A binder that covers a charged helical surface has a chemical debt to pay: each polar group stripped of water needs a new partner, while nearby nonpolar side chains need a close fit. The target here, a DUF1798 family protein from Bacillaceae, presents such a surface, with aspartates, glutamates and lysines lying among leucines and phenylalanines.

The target sequence is: MSKTEALALTEQMLKLLDEINDLYEEVRATKKECDFTNEVEPFAKKADELTDSWQQRIEAVIQNEQGHFTGERHVGQVVENIRQLSVQAFYWSTSYSRFKGYLQSTQFLLKTMERQLKESE

The starting binder, a nanobody (VHH), is: QVQLVESGGGLVQAGGSLRLSCAASGRTFSIGAMGWFRQAQGKEREFVATITWFSGRTYYTNSVKGRFTISRDDATNTVYLQMNSLKPEDTAIYYCAASKSSSSSRAAEPEYYDYWGQGTQVTVSS

The predicted pose of the binder on its target:
Amino acid sequence: MSKTEALALTEQMLKLLDEINDLYEEVRATKKECDFTNEVEPFAKKADELTDSWQQRIEAVIQNEQGHFTGERHVGQVVENIRQLSVQAFYWSTSYSRFKGYLQSTQFLLKTMERQLKESE
Amino acid sequence: QVQLVESGGGLVQAGGSLRLSCAASGRTFSIGAMGWFRQAQGKEREFVATITWFSGRTYYTNSVKGRFTISRDDATNTVYLQMNSLKPEDTAIYYCAASKSSSSSRAAEPEYYDYWGQGTQVTVSS
Repeated sequence: MSKTEALALTEQMLKLLDEINDLYEEVRATKKECDFTNEVEPFAKKADELTDSWQQRIEAVIQNEQGHFTGERHVGQVVENIRQLSVQAFYWSTSYSRFKGYLQSTQFLLKTMERQLKESE
Repeated sequence: QVQLVESGGGLVQAGGSLRLSCAASGRTFSIGAMGWFRQAQGKEREFVATITWFSGRTYYTNSVKGRFTISRDDATNTVYLQMNSLKPEDTAIYYCAASKSSSSSRAAEPEYYDYWGQGTQVTVSS
């Protein structure tokens, strides 16, 4: 059942990325100045909480697969990318190409892990 | 899967208010956004409002902005549509819908939504 929980959290991480992208596109288009204390910090903390839960469950799955799950070296990259993106999305001056590059890379890694979890279910 | 059950529809006079509810059950962790569509007799389904799962951001079709408010209760997996200043043209079957994705750019597309309720009738009389 830990694979079921890891799969659910992986799907939630993908939804988080969708919301991060939507936020950035809006912030970029309107050039609005977001308040750190009331907007950025609460969003980033909530994103960190989900990401920590995901990391805990995916690492448990990796340990139980004994080398059959090839995503271990990418877990840290996903975590770091989400933590940066969840803050960077609030700033219209964030480089568009760099933001989208990290977003798409993170989506790819999560979709790859999602597929592996579904295949072993 | 996910089951959606609407309630709160009925008959109301123009200028009145109604509050629709949509309770989600089943694999609710898979929901990225929930929203409302409506279908008047002889017309296609029309987007009304959506709210995203993570941040609770809301999006509305122009004709309901300022009159309708979408909200949610995460503890009960329930989404509400508060409809104020109702007009006869708001008469329709209102459908709750849920998407596995959270993208707002496709929120108005019925094909974007994976789960649908059976609908609840709202009738606004003159």

Residues are numbered sequentially along each chain, not by an antibody scheme. All structures and effects described here come from computation, and none has been confirmed by experiment.

At the outset, the nanobody's CDR1 lies by target K15, its CDR2 spans E19 and the patch formed by L16, F43 and A47, and its CDR3 hydrogen-bonds to D18 and D22. Each variant is built on, and compared with, the reference, meaning the leading design at that point. Mutations are always in the nanobody, and the partners named for them are in the target.

The first variant is I31->D, in CDR1, where the isoleucine only grazes target K15. The mutation is predicted to boost binding, and the variant becomes the reference. D31 forms a salt bridge and a backbone hydrogen bond with K15 and hydrogen-bonds to Q12, although nanobody F29 loses its contacts. A carboxylate probably suits these polar neighbours better than a hydrocarbon does.

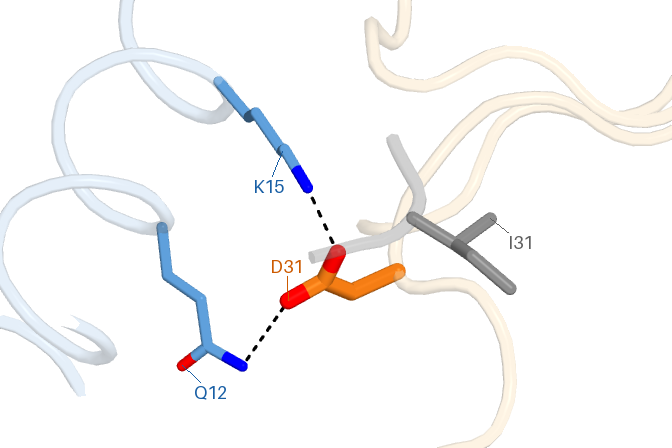
I31->D beside target Q12 and K15, with the old side chain gray, the new one orange and target residues blue. The close-ups each come from a single predicted structure, whose polar contacts are dashed; only those that persist from model to model count as bonds in the text.

In T52->W/S101->G/S103->K, the CDR2 threonine gives up a hydrogen bond to target E19. In CDR3, S101 has no lasting contact and S103 hydrogen-bonds to D22. Predicted affinity rises, and all three mutations are carried forward. The nanobody shifts, laying W52 across D18, E19 and D22, while the backbone of K103 bonds to D18 and G101 brushes K15 and D18. The broad indole and an added positive charge near acids may both help, but their effects cannot be separated.

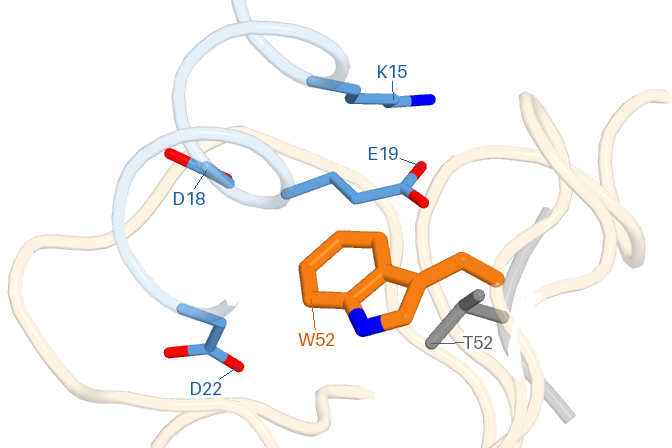
T52->W with target K15, D18, E19 and D22.

R27->S/W53->L/R106->H replaces two residues that currently lack steady contacts, along with a CDR3 arginine that lies against target D22 and E25 and forms a salt bridge with D22. This variant comes out far behind in the prediction. It cannot be placed reliably on the target, so new contacts are unknown. Histidine, shorter and mostly neutral, is plausibly a poor substitute in that salt bridge.

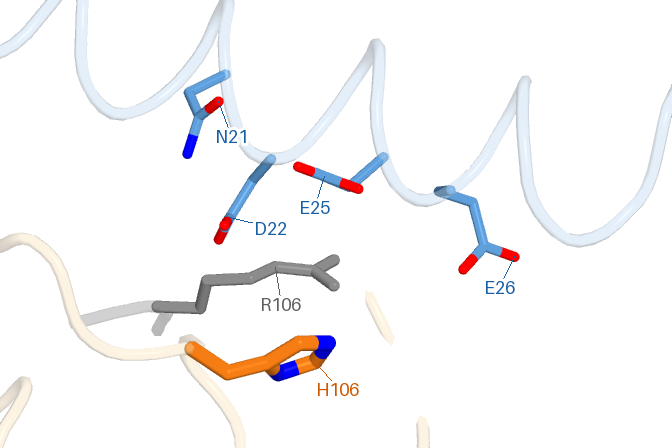
R106->H, laid onto the earlier pose, near target N21, D22, E25 and E26.

W52->G/S55->I/R106->G alters the tryptophan covering target D18, E19 and D22, the arginine paired with D22, and a CDR2 serine that hydrogen-bonds to E19 and touches F43. The combination is predicted to destabilize the complex severely. No dependable arrangement emerges, perhaps because glycines leave gaps over the acidic helix and isoleucine has no hydroxyl for E19.

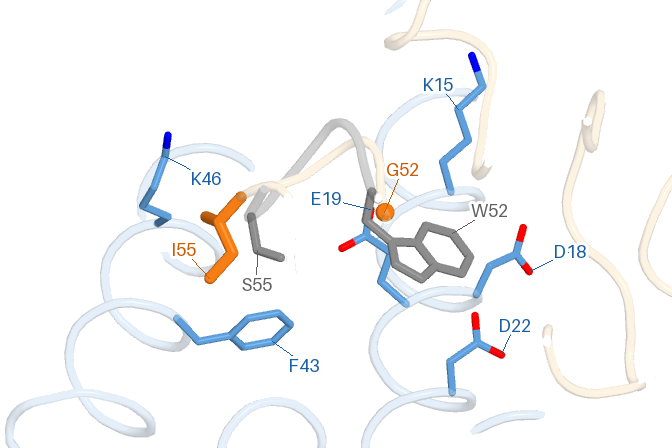
S55->I and W52->G near target K15, D18, E19, D22, F43 and K46.

Next, S55->W/R106->H again changes the side chains that bond to target E19 and D22. Predicted affinity falls steeply, and the placement is uncertain. Tryptophan may crowd the space between E19 and F43, but R106->H also appeared in an earlier losing variant and could account for the drop.

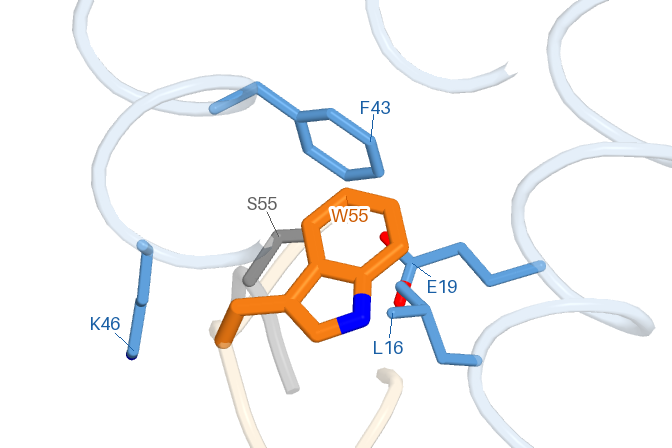
S55->W, laid onto the earlier pose, near target L16, E19, F43 and K46.

S99->A/K100->G/S105->F lies wholly in CDR3. Of the old residues, only K100 holds the target, through a backbone hydrogen bond to K15. The variant comes out ahead in the prediction and becomes the reference. G100 keeps the bond, while A99 and F105 make no steady contact. Elsewhere, nanobody W52 gains a hydrogen bond to D22 and R57 reaches L23. The mutated residues' contacts do not explain the gain, which may reflect a change in loop shape.

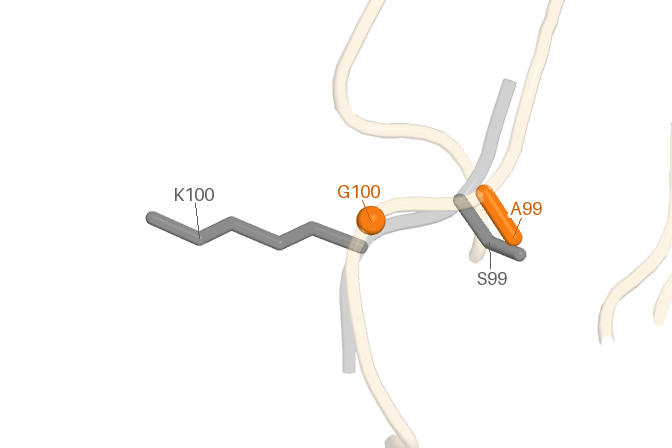
K100->G and S99->A, with no target residue close enough to be drawn.

F54->I/S55->R/S102->A involves the CDR2 phenylalanine nestled among target L16, E19, F43, K46, A47 and L50. It also replaces S55, bonded to E19, and CDR3 S102, which touches L14 and hydrogen-bonds to D18. These mutations are predicted to diminish binding greatly, leaving no trustworthy model of the complex. Isoleucine probably fills the nonpolar patch less well than a ring, and both hydroxyls are gone.

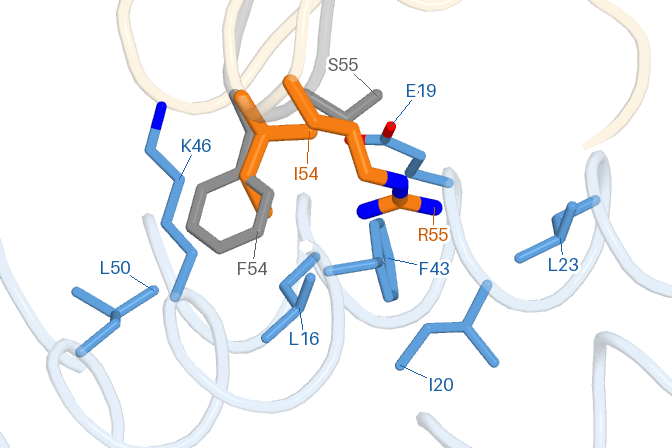
F54->I and S55->R, laid onto the earlier pose, near target L16, E19, I20, L23, F43, K46 and L50.

S55->H/G101->Y/S102->Y puts rings in place of the serines bonded to target E19 and D18 and a glycine that skims K15. A large fall in predicted affinity follows. The binding geometry is unresolved, but these closely approaching loops may lack room for so much bulk.

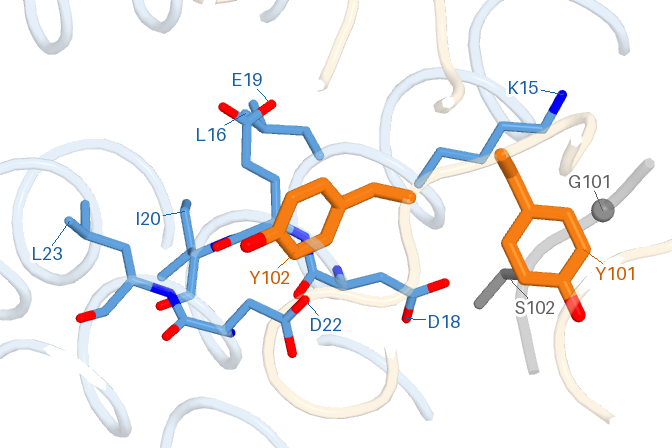
S102->Y and G101->Y, laid onto the earlier pose, near target K15, L16, D18, E19, I20, D22 and L23.

With D31->T/W52->T, the nanobody exchanges the aspartate that touches target Q12 and pairs with K15, and the tryptophan that lies over D18, E19 and D22. The pair is predicted to destabilize the complex strongly, and no convincing fit is found. Losing either the salt bridge or the indole's coverage could be responsible.

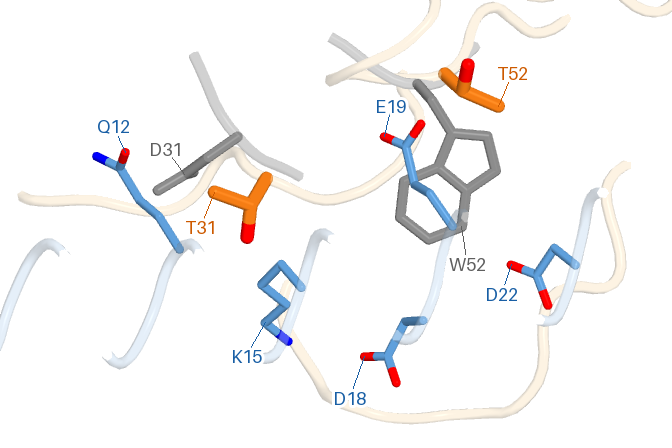
W52->T and D31->T near target Q12, K15, D18, E19 and D22.

G32->S/W52->T combines the same mutation at 52 with one at a CDR1 glycine in marginal contact with target K15. Predicted affinity rises, making this the new reference. T52 hydrogen-bonds to E19, S32 remains at the fringe of K15, and nanobody D31 regains hydrogen bonds to Q12 and K15. The indole is therefore dispensable here. That points to D31->T as the trouble in the previous variant, unless S32 is compensating.

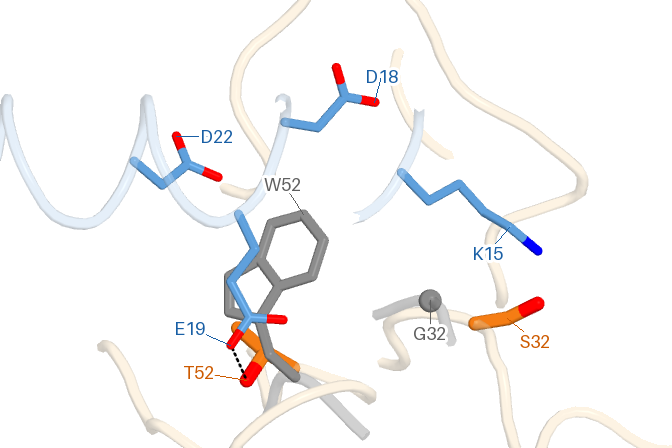
W52->T and G32->S near target K15, D18, E19 and D22.

S55->A/S102->T/Y112->L changes three hydroxyl-bearing residues: S55 hydrogen-bonds to target E19, while S102 and CDR3 Y112 both hydrogen-bond to D18. The prediction puts this variant far behind. A55 keeps its F43 contact and backbone bond to E19 but loses the side-chain bond, T102 only brushes D18, and L112 loses touch with the target. Leaving those carboxylates short of donors is the likely cost.

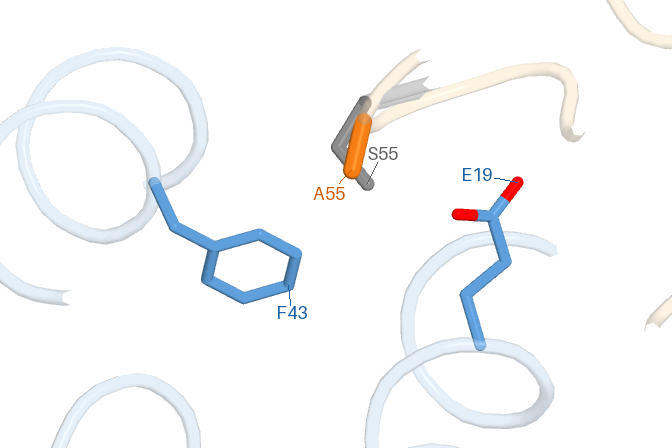
S55->A beside target E19 and F43.

D31->N/S102->G/Y112->F removes the charge that pairs with target K15 and both hydroxyls directed at D18. Although the shapes change little, the mutations are predicted to diminish binding sharply. The nanobody has no well-defined position, which is consistent with charge and hydrogen bonding mattering beyond shape alone.

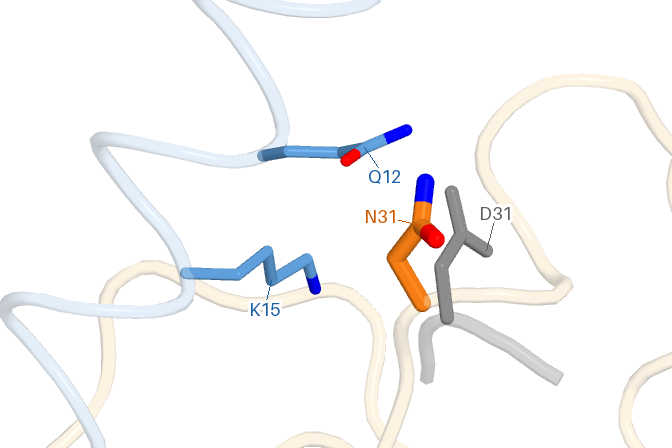
D31->N beside target Q12 and K15.

W53->V/F54->D/R57->V reworks CDR2. W53 rests against target Q12 and K15, F54 occupies the nonpolar patch, and R57 touches L23 and pairs with E39, though it lies near the like-charged K32. Predicted affinity drops a long way, with no credible docking. Aspartate would be costly to bury among nonpolar groups and close to E19, and the valines lack the reach of the residues they replace.

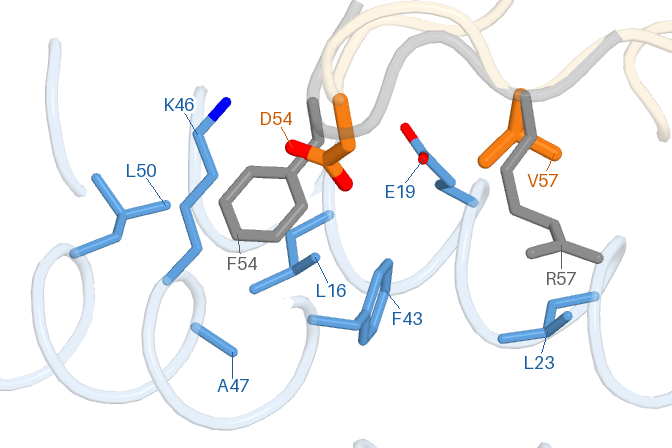
F54->D and R57->V, laid onto the earlier pose, near target L16, E19, L23, F43, K46, A47 and L50.

In G101->S/K103->Y/S104->G, G101 and S104 make only glancing contact with target K15 and K111, respectively, and the backbone of K103 bonds to D18. The variant finishes well behind in the prediction, by a large margin. Y103 reaches L14 and K111 and hydrogen-bonds to E114, and G104 takes up a backbone bond to D18. However, nanobody S102 loses L14 and K15, and D31 loses its bond to Q12, so the new contacts may come at the expense of more useful ones.

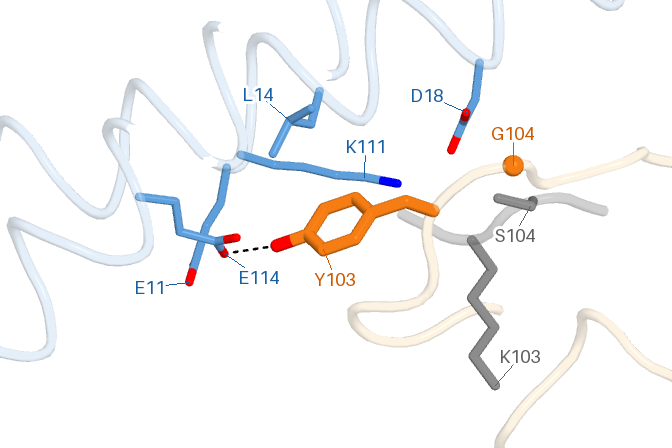
K103->Y and S104->G near target E11, L14, D18, K111 and E114.

S55->T/R106->F adds a methyl group to the serine between target E19 and F43 and replaces the arginine paired with D22. The complex is predicted to be much less stable, and its geometry is doubtful. Threonine keeps a hydroxyl but may fit poorly, while phenylalanine cannot form a salt bridge.

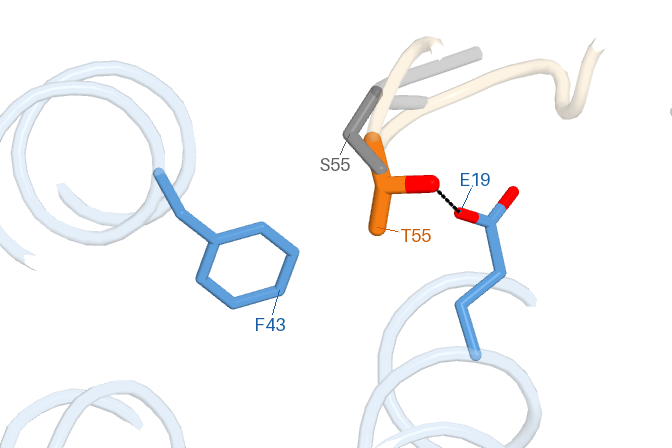
S55->T beside target E19 and F43.

D31->I/S32->G/K103->G restores the original CDR1, replacing the aspartate bonded to target Q12 and K15 and its lightly engaged neighbour. It also removes the lysine whose backbone bonds to D18. Predicted affinity falls markedly. The nanobody shifts, I31 keeps only a backbone bond to K15, and G103 makes no steady contact. The lost salt bridge fits the first variant's lesson, though the other mutations may contribute.

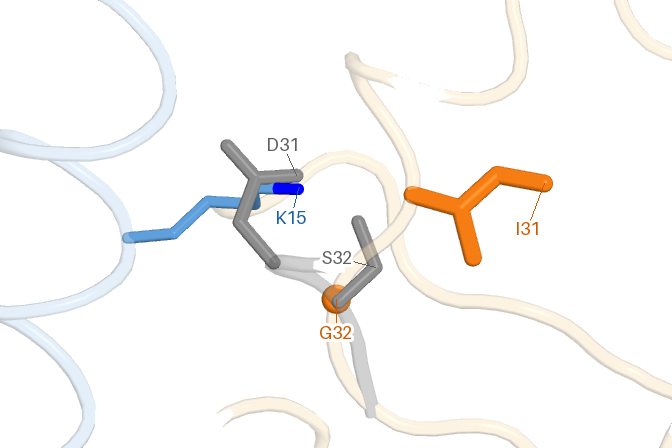
D31->I and S32->G near target K15, with the old binder laid onto the new pose.

S102->N alone replaces the serine that touches target L14 and K15 and hydrogen-bonds to D18. It is predicted to diminish binding, so the reference stands. N102 keeps the L14 contact but loses K15 and the bond to D18, and nanobody D31 lets go of Q12. Asparagine can donate hydrogen bonds, but its longer side chain probably misses the geometry that serine achieves.

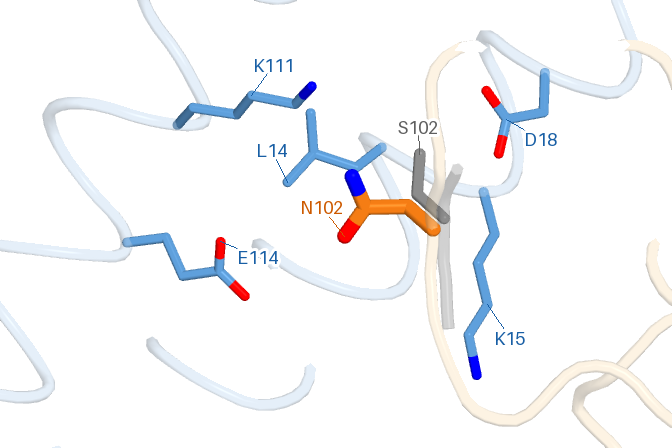
S102->N near target L14, K15, D18, K111 and E114.

The best design overall is thus the reference established by G32->S/W52->T. It differs from the start by I31->D/G32->S/S99->A/K100->G/S101->G/S103->K/S105->F, with threonine restored at 52. It comes out far ahead of the starting nanobody in the prediction, with a confidently modelled interface.

Its sequence is: QVQLVESGGGLVQAGGSLRLSCAASGRTFSDSAMGWFRQAQGKEREFVATITWFSGRTYYTNSVKGRFTISRDDATNTVYLQMNSLKPEDTAIYYCAAAGGSKSFRAAEPEYYDYWGQGTQVTVSS

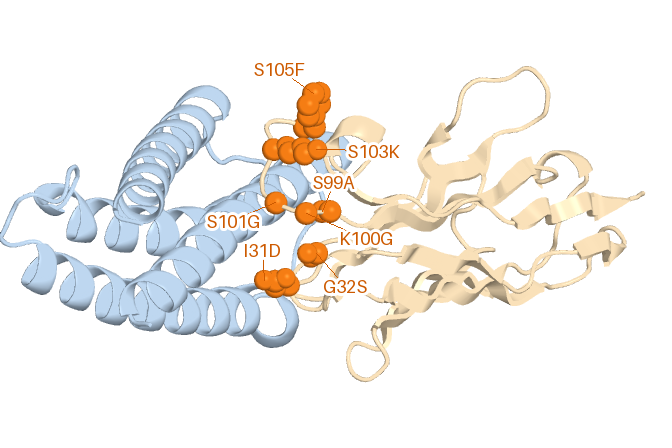
The final complex, with the target pale blue, the binder pale orange and side chains that differ from the start as orange spheres.

For this target, the predictions favor an acidic side chain at nanobody position 31, facing K15 and Q12, and a small hydroxyl at 102, facing D18. These preferences are the best supported, because single mutations test them. Evidence from combined mutations also favors serine at 55 for E19, tyrosine at 112 for D18, arginine at 106 for D22, and phenylalanine at 54 for the patch of L16, F43, A47 and L50. Position 52 accommodates threonine or tryptophan, depending on its surroundings. The changes to avoid, by these predictions, are those that strip partners from the target's acids, neutralize position 31, add bulk at 55 or 102, or put a charge into the nonpolar patch.